The target was an HD/PDEase domain-containing protein from a marine sediment metagenome. Its binding site spanned several helices and loops, offering exposed backbone, an acidic patch and a pair of tyrosines.

Target sequence: MIQVDRARALAQIAHAGQKYGKEDYFEAHVSEVARRVEKATKHVYGSDHVIVAYLHDIVEDTAVTLDHLVDFGFGPEIVKSVDALTRRTGEEYFDYIERVKADDRFAPFVKYCDLEANINRNTKPSLIERNKKALDILHHAMTW

The starting binder was a nanobody: EVQLVESGGGLVQAGGSLRLSCVASGIEVSGHILAWYRQPPGNERDWVATIKVRAIYYADSVKGRFTVSRDNAKNTLYLQMNSLEPEDTATYYCWDKPNDIWGQGTLVTVSS

The predicted pose of the binder on its target:
Amino acid sequence: MIQVDRARALAQIAHAGQKYGKEDYFEAHVSEVARRVEKATKHVYGSDHVIVAYLHDIVEDTAVTLDHLVDFGFGPEIVKSVDALTRRTGEEYFDYIERVKADDRFAPFVKYCDLEANINRNTKPSLIERNKKALDILHHAMTW
Amino acid sequence: EVQLVESGGGLVQAGGSLRLSCVASGIEVSGHILAWYRQPPGNERDWVATIKVRAIYYADSVKGRFTVSRDNAKNTLYLQMNSLEPEDTATYYCWDKPNDIWGQGTLVTVSS
């Protein structure tokens, strides 16, 4: 899957030096989300969910922009879902979750897996509770 | 105990400068995305600046006057505030994005 390999390579370079605690952010989080998405979508969906998973934090956390993703050759539905996954500065968290939920392509499923990965690592009770509430919101949207 | 502790706030005259520090303990913040926010008296918390691995972003209201930096060896985030105005009066907070942890804040009062 050439486009998956391109998304992985871009995310690895863009997140280089970023950490999640003591761990490398790309390896510990971005790759883990992509693995969860791949496991869950294998034999059900194409590879675009996995592409979005690799790219899901790239605009939010790095200097990569949506226009860069277009120039790199990612399709408009991928770019739209990455945009939906990108929380804006000052955006209230549950307003952001509702915007993710409204994406009719890849963002809700990828965010669901992202939240599961974060909850598995979280130690702060209020963050776990916030993330569990977000999972519930997205789960209801995905029961189809 | 995991915490972020801001310091360096105080009373300063308009046109003056202050340097705020945010020291992390119980977690390492090297390579983390970190931010400064401020809450003016009686108002909502406003974004001030964000430091990422290879980029720093500033709110328009502080651009050119405030500078963010970090010292990974000291596990510390800094905010250098120059040309302070009364409108900069606020409690300043640091935020560690991956853990969603806030400091308790440090008060900056800018008098005319």
């Amino acid at each position: 899957m050439i486009q998956v390999d391109r998304a992985r390579a871009l995310a690895q370079i863009a997140h280089a030096g970023q950490k999640y605690g003591k761990e490398d952010y790309f390896e510990a989080h971005v790759s883990e989300v992509a693995r969860r998405v791949e496991k869950a979508t294998k034999h059900v969906y194409g590879s675009d969910h996995v592409i979005v998973a690799y790219l899901h934090d790239i605009v939010e956390d790095t200097a990569v922009t949506l226009d860069h993703l277009v120039d790199f050759g990612f399709g408009p539905e991928i770019v739209k879902s990455v945009d939906a996954l990108t929380r804006r500065t000052g955006e209230e968290y549950f307003d952001y979750i509702e915007r993710v939920k409204a994406d009719d392509r890849f963002a809700p499923f990828v965010k669901y897996c992202d939240l599961e990965a974060n909850i598995n690592r979280n130690t702060k009770p209020s963050l776990i509770e916030r993330n569990k509430k977000a999972l519930d919101i997205l789960h209801h949207a995905m029961t189809w | 105990e995991v915490q972020l502790v801001e310091s360096g706030g105080g009373l300063v005259q308009a046109g003056g400068s202050l340097r705020l520090s945010c020291v992390a303990s119980g977690i390492e913040v090297s390579g983390h995305i970190l931010a400064w926010y401020r809450q003016p008296p009686g108002n909502e918390r406003d974004w001030v600046a964000t430091i990422k691995v290879r980029a720093i972003y500033y709110a328009d209201s502080v651009k050119g006057r405030f500078t963010v930096s970090r010292d990974n060896a000291k596990n510390t985030l800094y905010l250098q505030m120059n040309s302070l105005e009364p409108e900069d009066t606020a409690t300043y907070y640091c935020w560690d994005k991956p853990n969603d942890i806030w400091g308790q804040g440090t008060l900056v009062t800018v008098s005319s």

Residues are numbered sequentially along each chain, not by an antibody scheme. All structures and binding effects described here were computed, not measured.

The first mutant carried tyrosine in place of His32, a CDR1 residue that lay against the target's Lys19 and hydrogen-bonded to its Gly21 backbone. When tyrosine was introduced, the predicted complex was weaker, and the starting design was kept. No reliable binding arrangement emerged to show why.

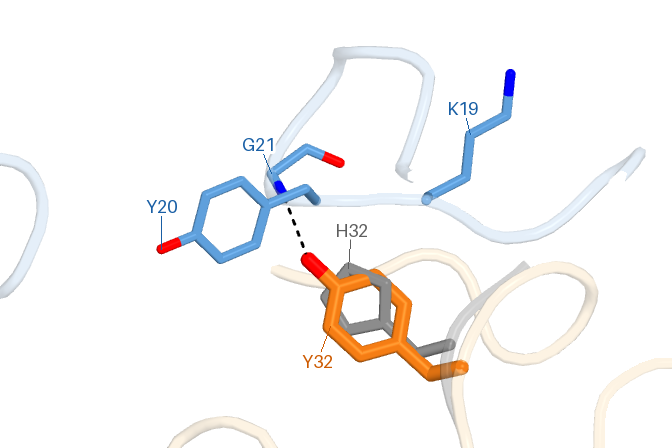
Tyrosine (orange) in place of His32 (gray), with target Lys19, Tyr20 and Gly21 in blue. Only one of the repeated predictions is pictured each time, with dashes for its possible hydrogen bonds; the text counts only contacts that most of the models share.

Next came valine in place of Ile33, which rested on the target's Asp61. Bearing this substitution, the binder was predicted to bind less strongly, so isoleucine stayed. The mutant could not be placed with confidence, leaving the cause unclear.

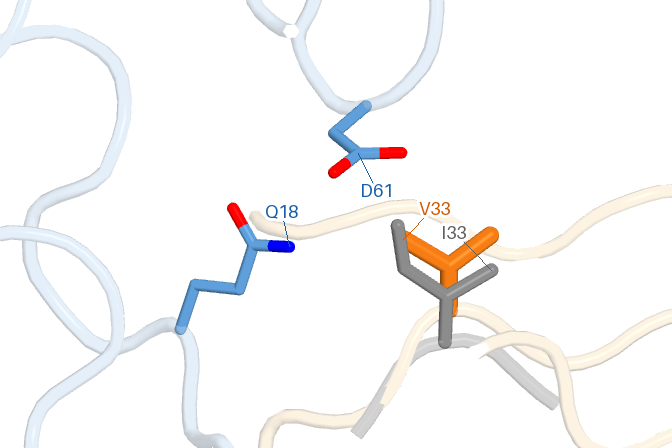
Valine in place of Ile33, near target Gln18 and Asp61.

The binder was then altered by tryptophan in place of His32, the neighbor of target Lys19 and Gly21. Its modelled grip was greatly loosened, and the mutation was dropped. No dependable pose was found, though the bulky double ring may have been hard to fit against this loop.

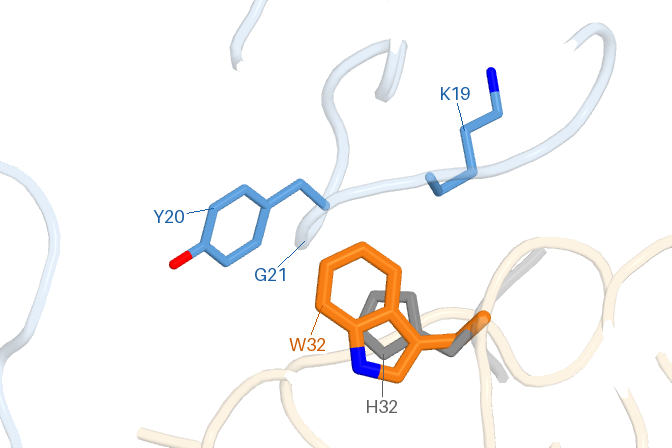
Tryptophan in place of His32, laid onto the earlier pose beside target Lys19, Tyr20 and Gly21.

A double mutant combined tyrosine in place of His32 with alanine in place of Pro98, a CDR3 residue that leaned on the target's Tyr20. Should both be made, the prediction ran, recognition would improve, and this became the best design so far. Tyr32 kept the histidine's contacts, while Ala98 only grazed target Leu127. The binder's Lys52 gained contacts with target Val59, Glu60 and Thr62, although some packing was lost elsewhere. Since tyrosine alone had been unfavorable, replacing proline apparently made the difference, perhaps by letting CDR3 settle differently.

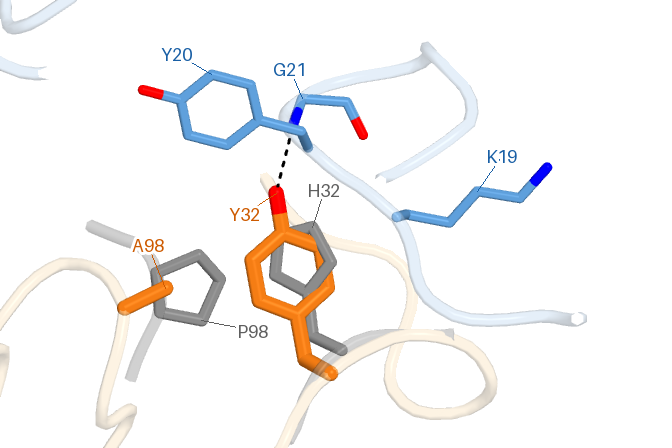
Tyrosine in place of His32 and alanine in place of Pro98, with target Lys19, Tyr20 and Gly21.

Lysine was then put in place of Ala98, which had only its faint contact with target Leu127. Once this mutation was made, the computed interaction was strengthened, and lysine was carried forward. Lys98 lay against the target's Tyr20 and Tyr25 and hydrogen-bonded to Tyr25 and Asn118. Lysine probably suited the spot because its hydrocarbon stem could lie along aromatic rings while its amino group reached polar partners, outweighing a few contacts lost elsewhere.

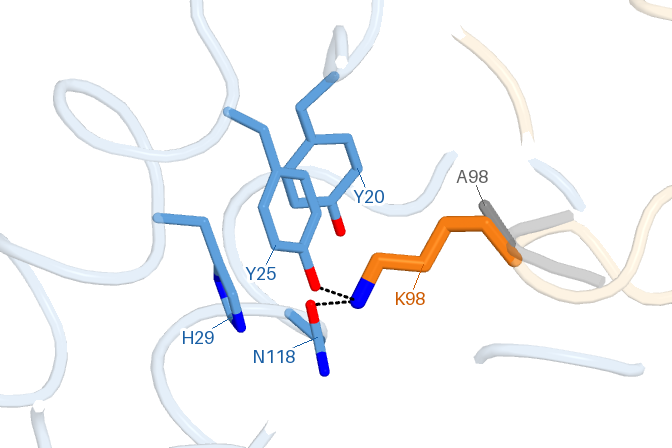
Lysine in place of Ala98, among target Tyr20, Tyr25, His29 and Asn118.

In CDR2, isoleucine was tried in place of Val53, which touched the target's Gly17 and Gln18. When it was introduced, the predicted complex was about as tight as before, so valine was retained. Ile53 kept the Gln18 contact but lost Gly17, while the binder's Ile33 and Lys52 gained packing. These small shifts may have cancelled out.

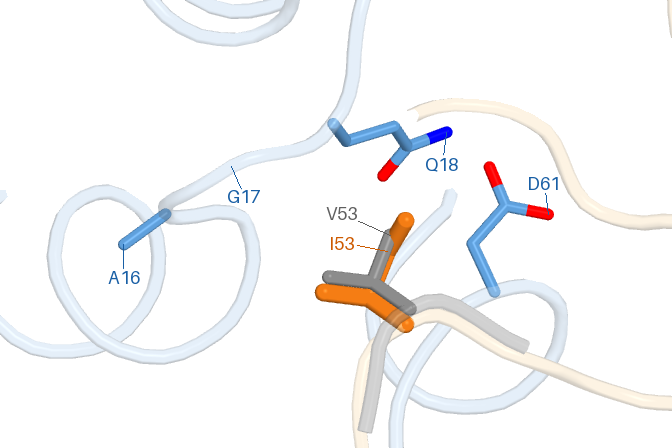
Isoleucine in place of Val53, with target Ala16, Gly17, Gln18 and Asp61.

Another mutant had glycine in place of Lys52, which hydrogen-bonded to the target backbone at Val59, Glu60 and Thr62 and pressed against Asp61 and Thr62. Bearing glycine, the binder was expected to bind far less strongly, and lysine stayed. No trustworthy pose remained. Backbone carbonyls at the end of a helix welcome a positive charge, so removing the side chain plausibly removed an anchor.

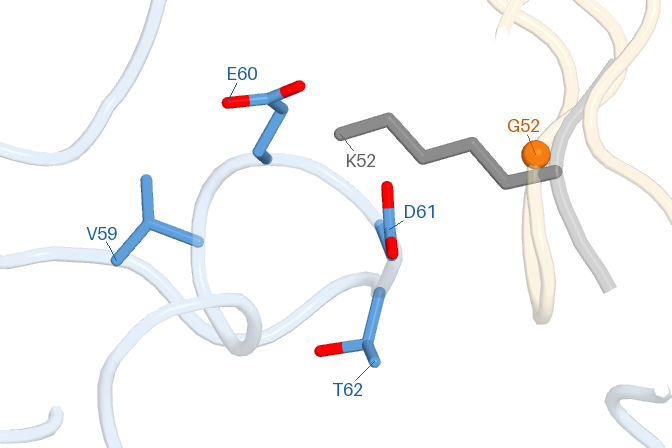
Glycine in place of Lys52, laid onto the earlier pose beside target Val59, Glu60, Asp61 and Thr62.

The binder was next altered by threonine in place of Ile33, still seated on target Asp61. Its predicted grip was thereby loosened, and the mutation was set aside. Thr33 scarcely reached Asp61, suggesting that a small polar side chain made a poor substitute for nonpolar packing here.

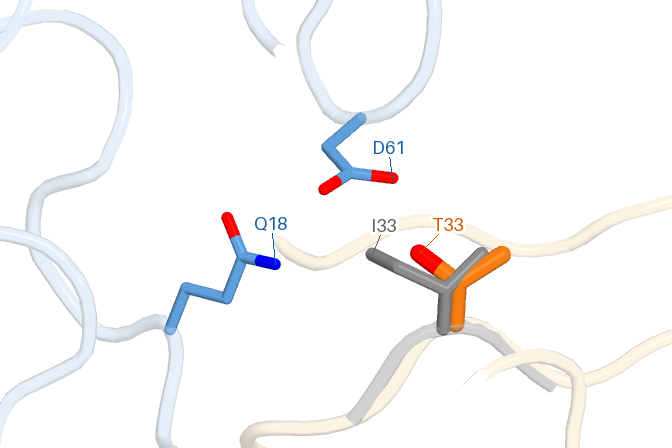
Threonine in place of Ile33, near target Gln18 and Asp61.

Arginine was tried in place of Lys98, the partner of target Tyr20, Tyr25 and Asn118. Should this exchange be made, recognition was expected to deteriorate, so lysine remained. Arg98 still touched Tyr25, and it formed a salt bridge with target Asp61 and a hydrogen bond to the Lys19 backbone. However, it lost the Tyr20 contact and the bonds to Tyr25 and Asn118, and CDR2 lost contacts too. The fit of the side chain evidently mattered beyond its charge.

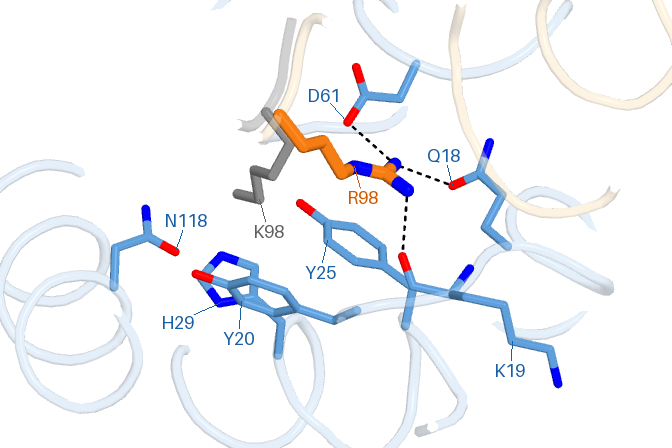
Arginine in place of Lys98, with target Lys19, Tyr20, Tyr25, Asp61 and Asn118.

The next mutant carried isoleucine in place of Tyr57, a CDR2 residue that brushed the target's Thr62 and Ala63. Once the mutation was made, the modelled interaction was strengthened, giving a new best design so far. Ile57 itself only skimmed target Thr89. Elsewhere, the binder's Tyr37 gained a hydrogen bond to the target's Gly90 backbone, and its Val53 backbone bonded to that of Asp61, while its Lys52 gave up some backbone bonds. The benefit was probably indirect, with loss of the ring letting the binder reseat itself.

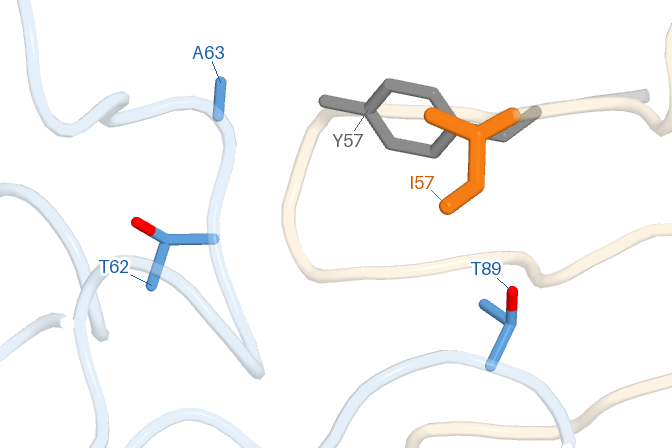
Isoleucine in place of Tyr57, with target Thr62, Ala63 and Thr89.

Glutamine in place of Lys52 was then paired with serine in place of Arg54. The lysine had engaged the target from Val59 to Thr62, and the arginine had hydrogen-bonded to its backbone at Ile13, Ala14 and Ala16. When both were introduced, the predicted complex was far weaker, and neither was kept. Gln52 touched only Thr62, Ser54 had no stable partner, and the bonds to target Gly90 and Asp61 disappeared. Losing long, positively charged donors likely explained the decline, though the share of each mutation could not be separated.

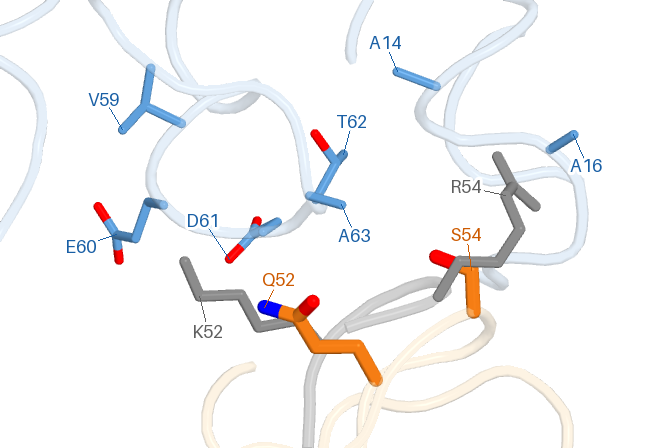
Glutamine in place of Lys52 and serine in place of Arg54, with target Ala14, Ala16 and Val59 through Ala63.

Phenylalanine was put in place of Tyr32, which lay on target Lys19 and bonded to the Gly21 backbone. Bearing this substitution, the binder was computed to bind less strongly, so tyrosine stayed. Phe32 touched both residues but, lacking a hydroxyl, made no hydrogen bond. The binder's Lys98 also traded target Tyr20 and Asn118 for salt bridges with target Asp57 and Asp61, which apparently did not repay the losses.

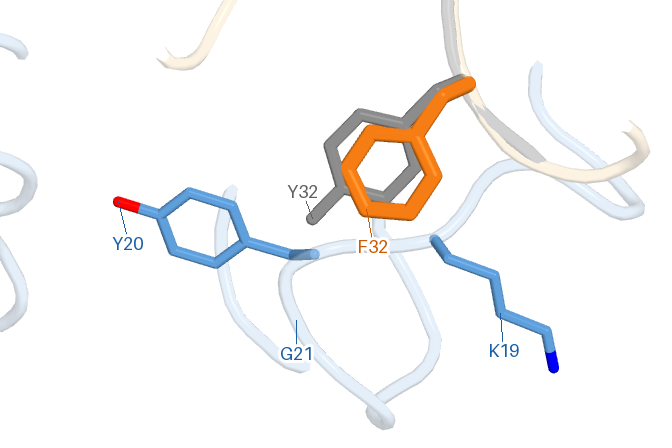
Phenylalanine in place of Tyr32, beside target Lys19, Tyr20 and Gly21.

The binder was again altered by valine in place of Ile33, which still rested on target Asp61. Its predicted grip was thereby tightened, and valine was adopted. Val33 kept the same contact, so the contacts offered no explanation. The same mutation had been unfavorable in the starting design, which suggested that its effect depended on the intervening changes.

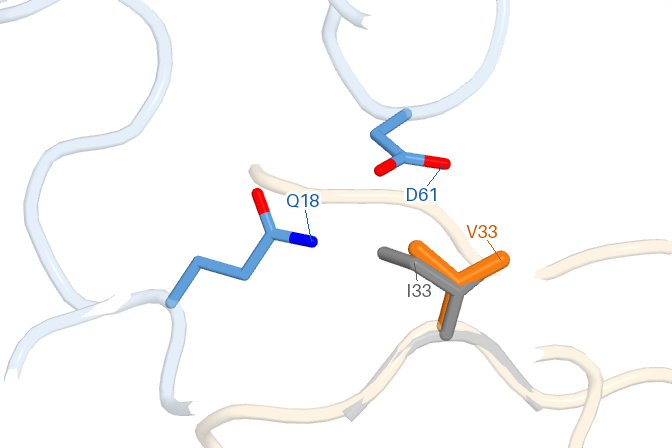
Valine in place of Ile33, with target Gln18 and Asp61.

In CDR3, methionine was tried in place of Asn99, which lightly touched the target's Lys124 and Leu127. Should it be introduced, recognition was predicted to deteriorate, and asparagine was retained. Met99 bonded to Lys124 through its own backbone, but the adjacent Lys98 lost its bond to target Asn118. Disturbing that neighbor may have been the cost.

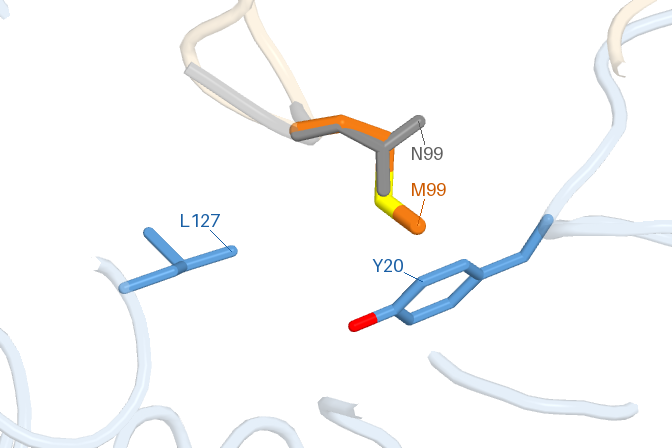
Methionine in place of Asn99, near target Tyr20 and Leu127.

Histidine in place of Lys52 was combined with tyrosine in place of Trp95. The lysine held the target's Val59 to Thr62 stretch, whereas the CDR3 tryptophan only grazed target Arg87. Once both mutations were made, the computed interaction was severely undermined, and the pair was discarded. No reliable pose was obtained. Loss of the lysine was a plausible cause, given the glycine mutant, but a contribution from position 95 could not be excluded.

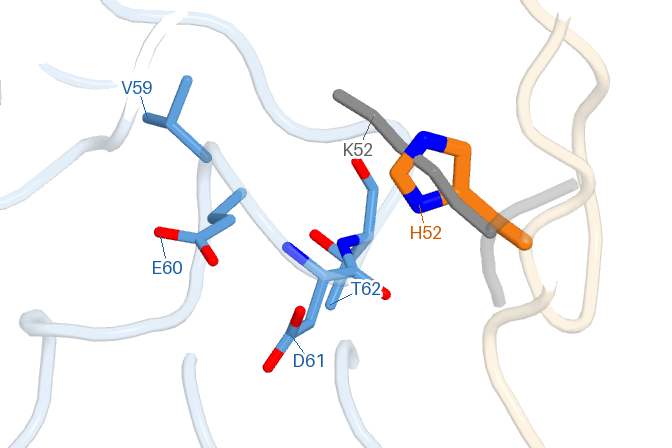
Histidine in place of Lys52, with target Val59, Glu60, Asp61 and Thr62.

The best design overall had tyrosine in place of His32, valine in place of Ile33, isoleucine in place of Tyr57 and lysine in place of Pro98. It was predicted to bind far better than the starting nanobody, with a confidently modelled interface.

Final sequence: EVQLVESGGGLVQAGGSLRLSCVASGIEVSGYVLAWYRQPPGNERDWVATIKVRAIIYADSVKGRFTVSRDNAKNTLYLQMNSLEPEDTATYYCWDKKNDIWGQGTLVTVSS

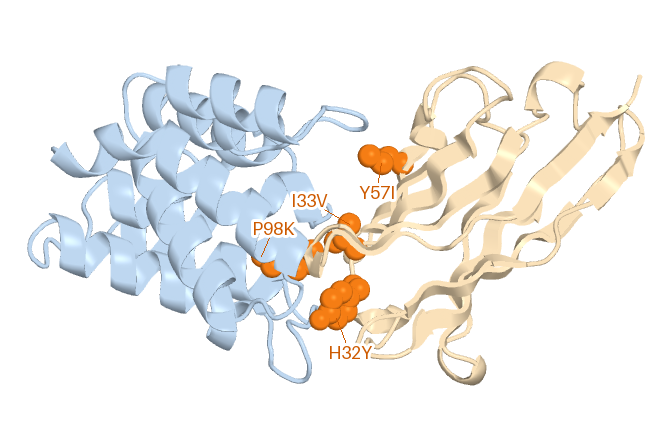
The final complex, with the target pale blue, the binder pale orange and the side chains that differ from the start as orange spheres.

Overall, the predictions favored a binder that hydrogen-bonded to the target's exposed backbone, using tyrosine at binder position 32 and long, positive side chains at 52 and 54. They favored lysine at 98 to reach target Tyr20, Tyr25 and Asn118, and aliphatic residues at 33, 53 and 57, with valine preferred at 33 only in the later setting. Other contacts were present but never varied: the binder's Lys97 formed salt bridges with target Glu60 and Asp61, its Asp100 paired with target Arg130, and its framework Tyr37 and Trp47 met the target loop at Gly90 and Thr89.

The predictions disfavored every mutant lacking Lys52, as well as tryptophan or phenylalanine at binder position 32, threonine at 33, arginine at 98 and methionine at 99. Each mutant that broke the bond between position 98 and target Asn118 was predicted to bind more weakly, even when it gained a salt bridge.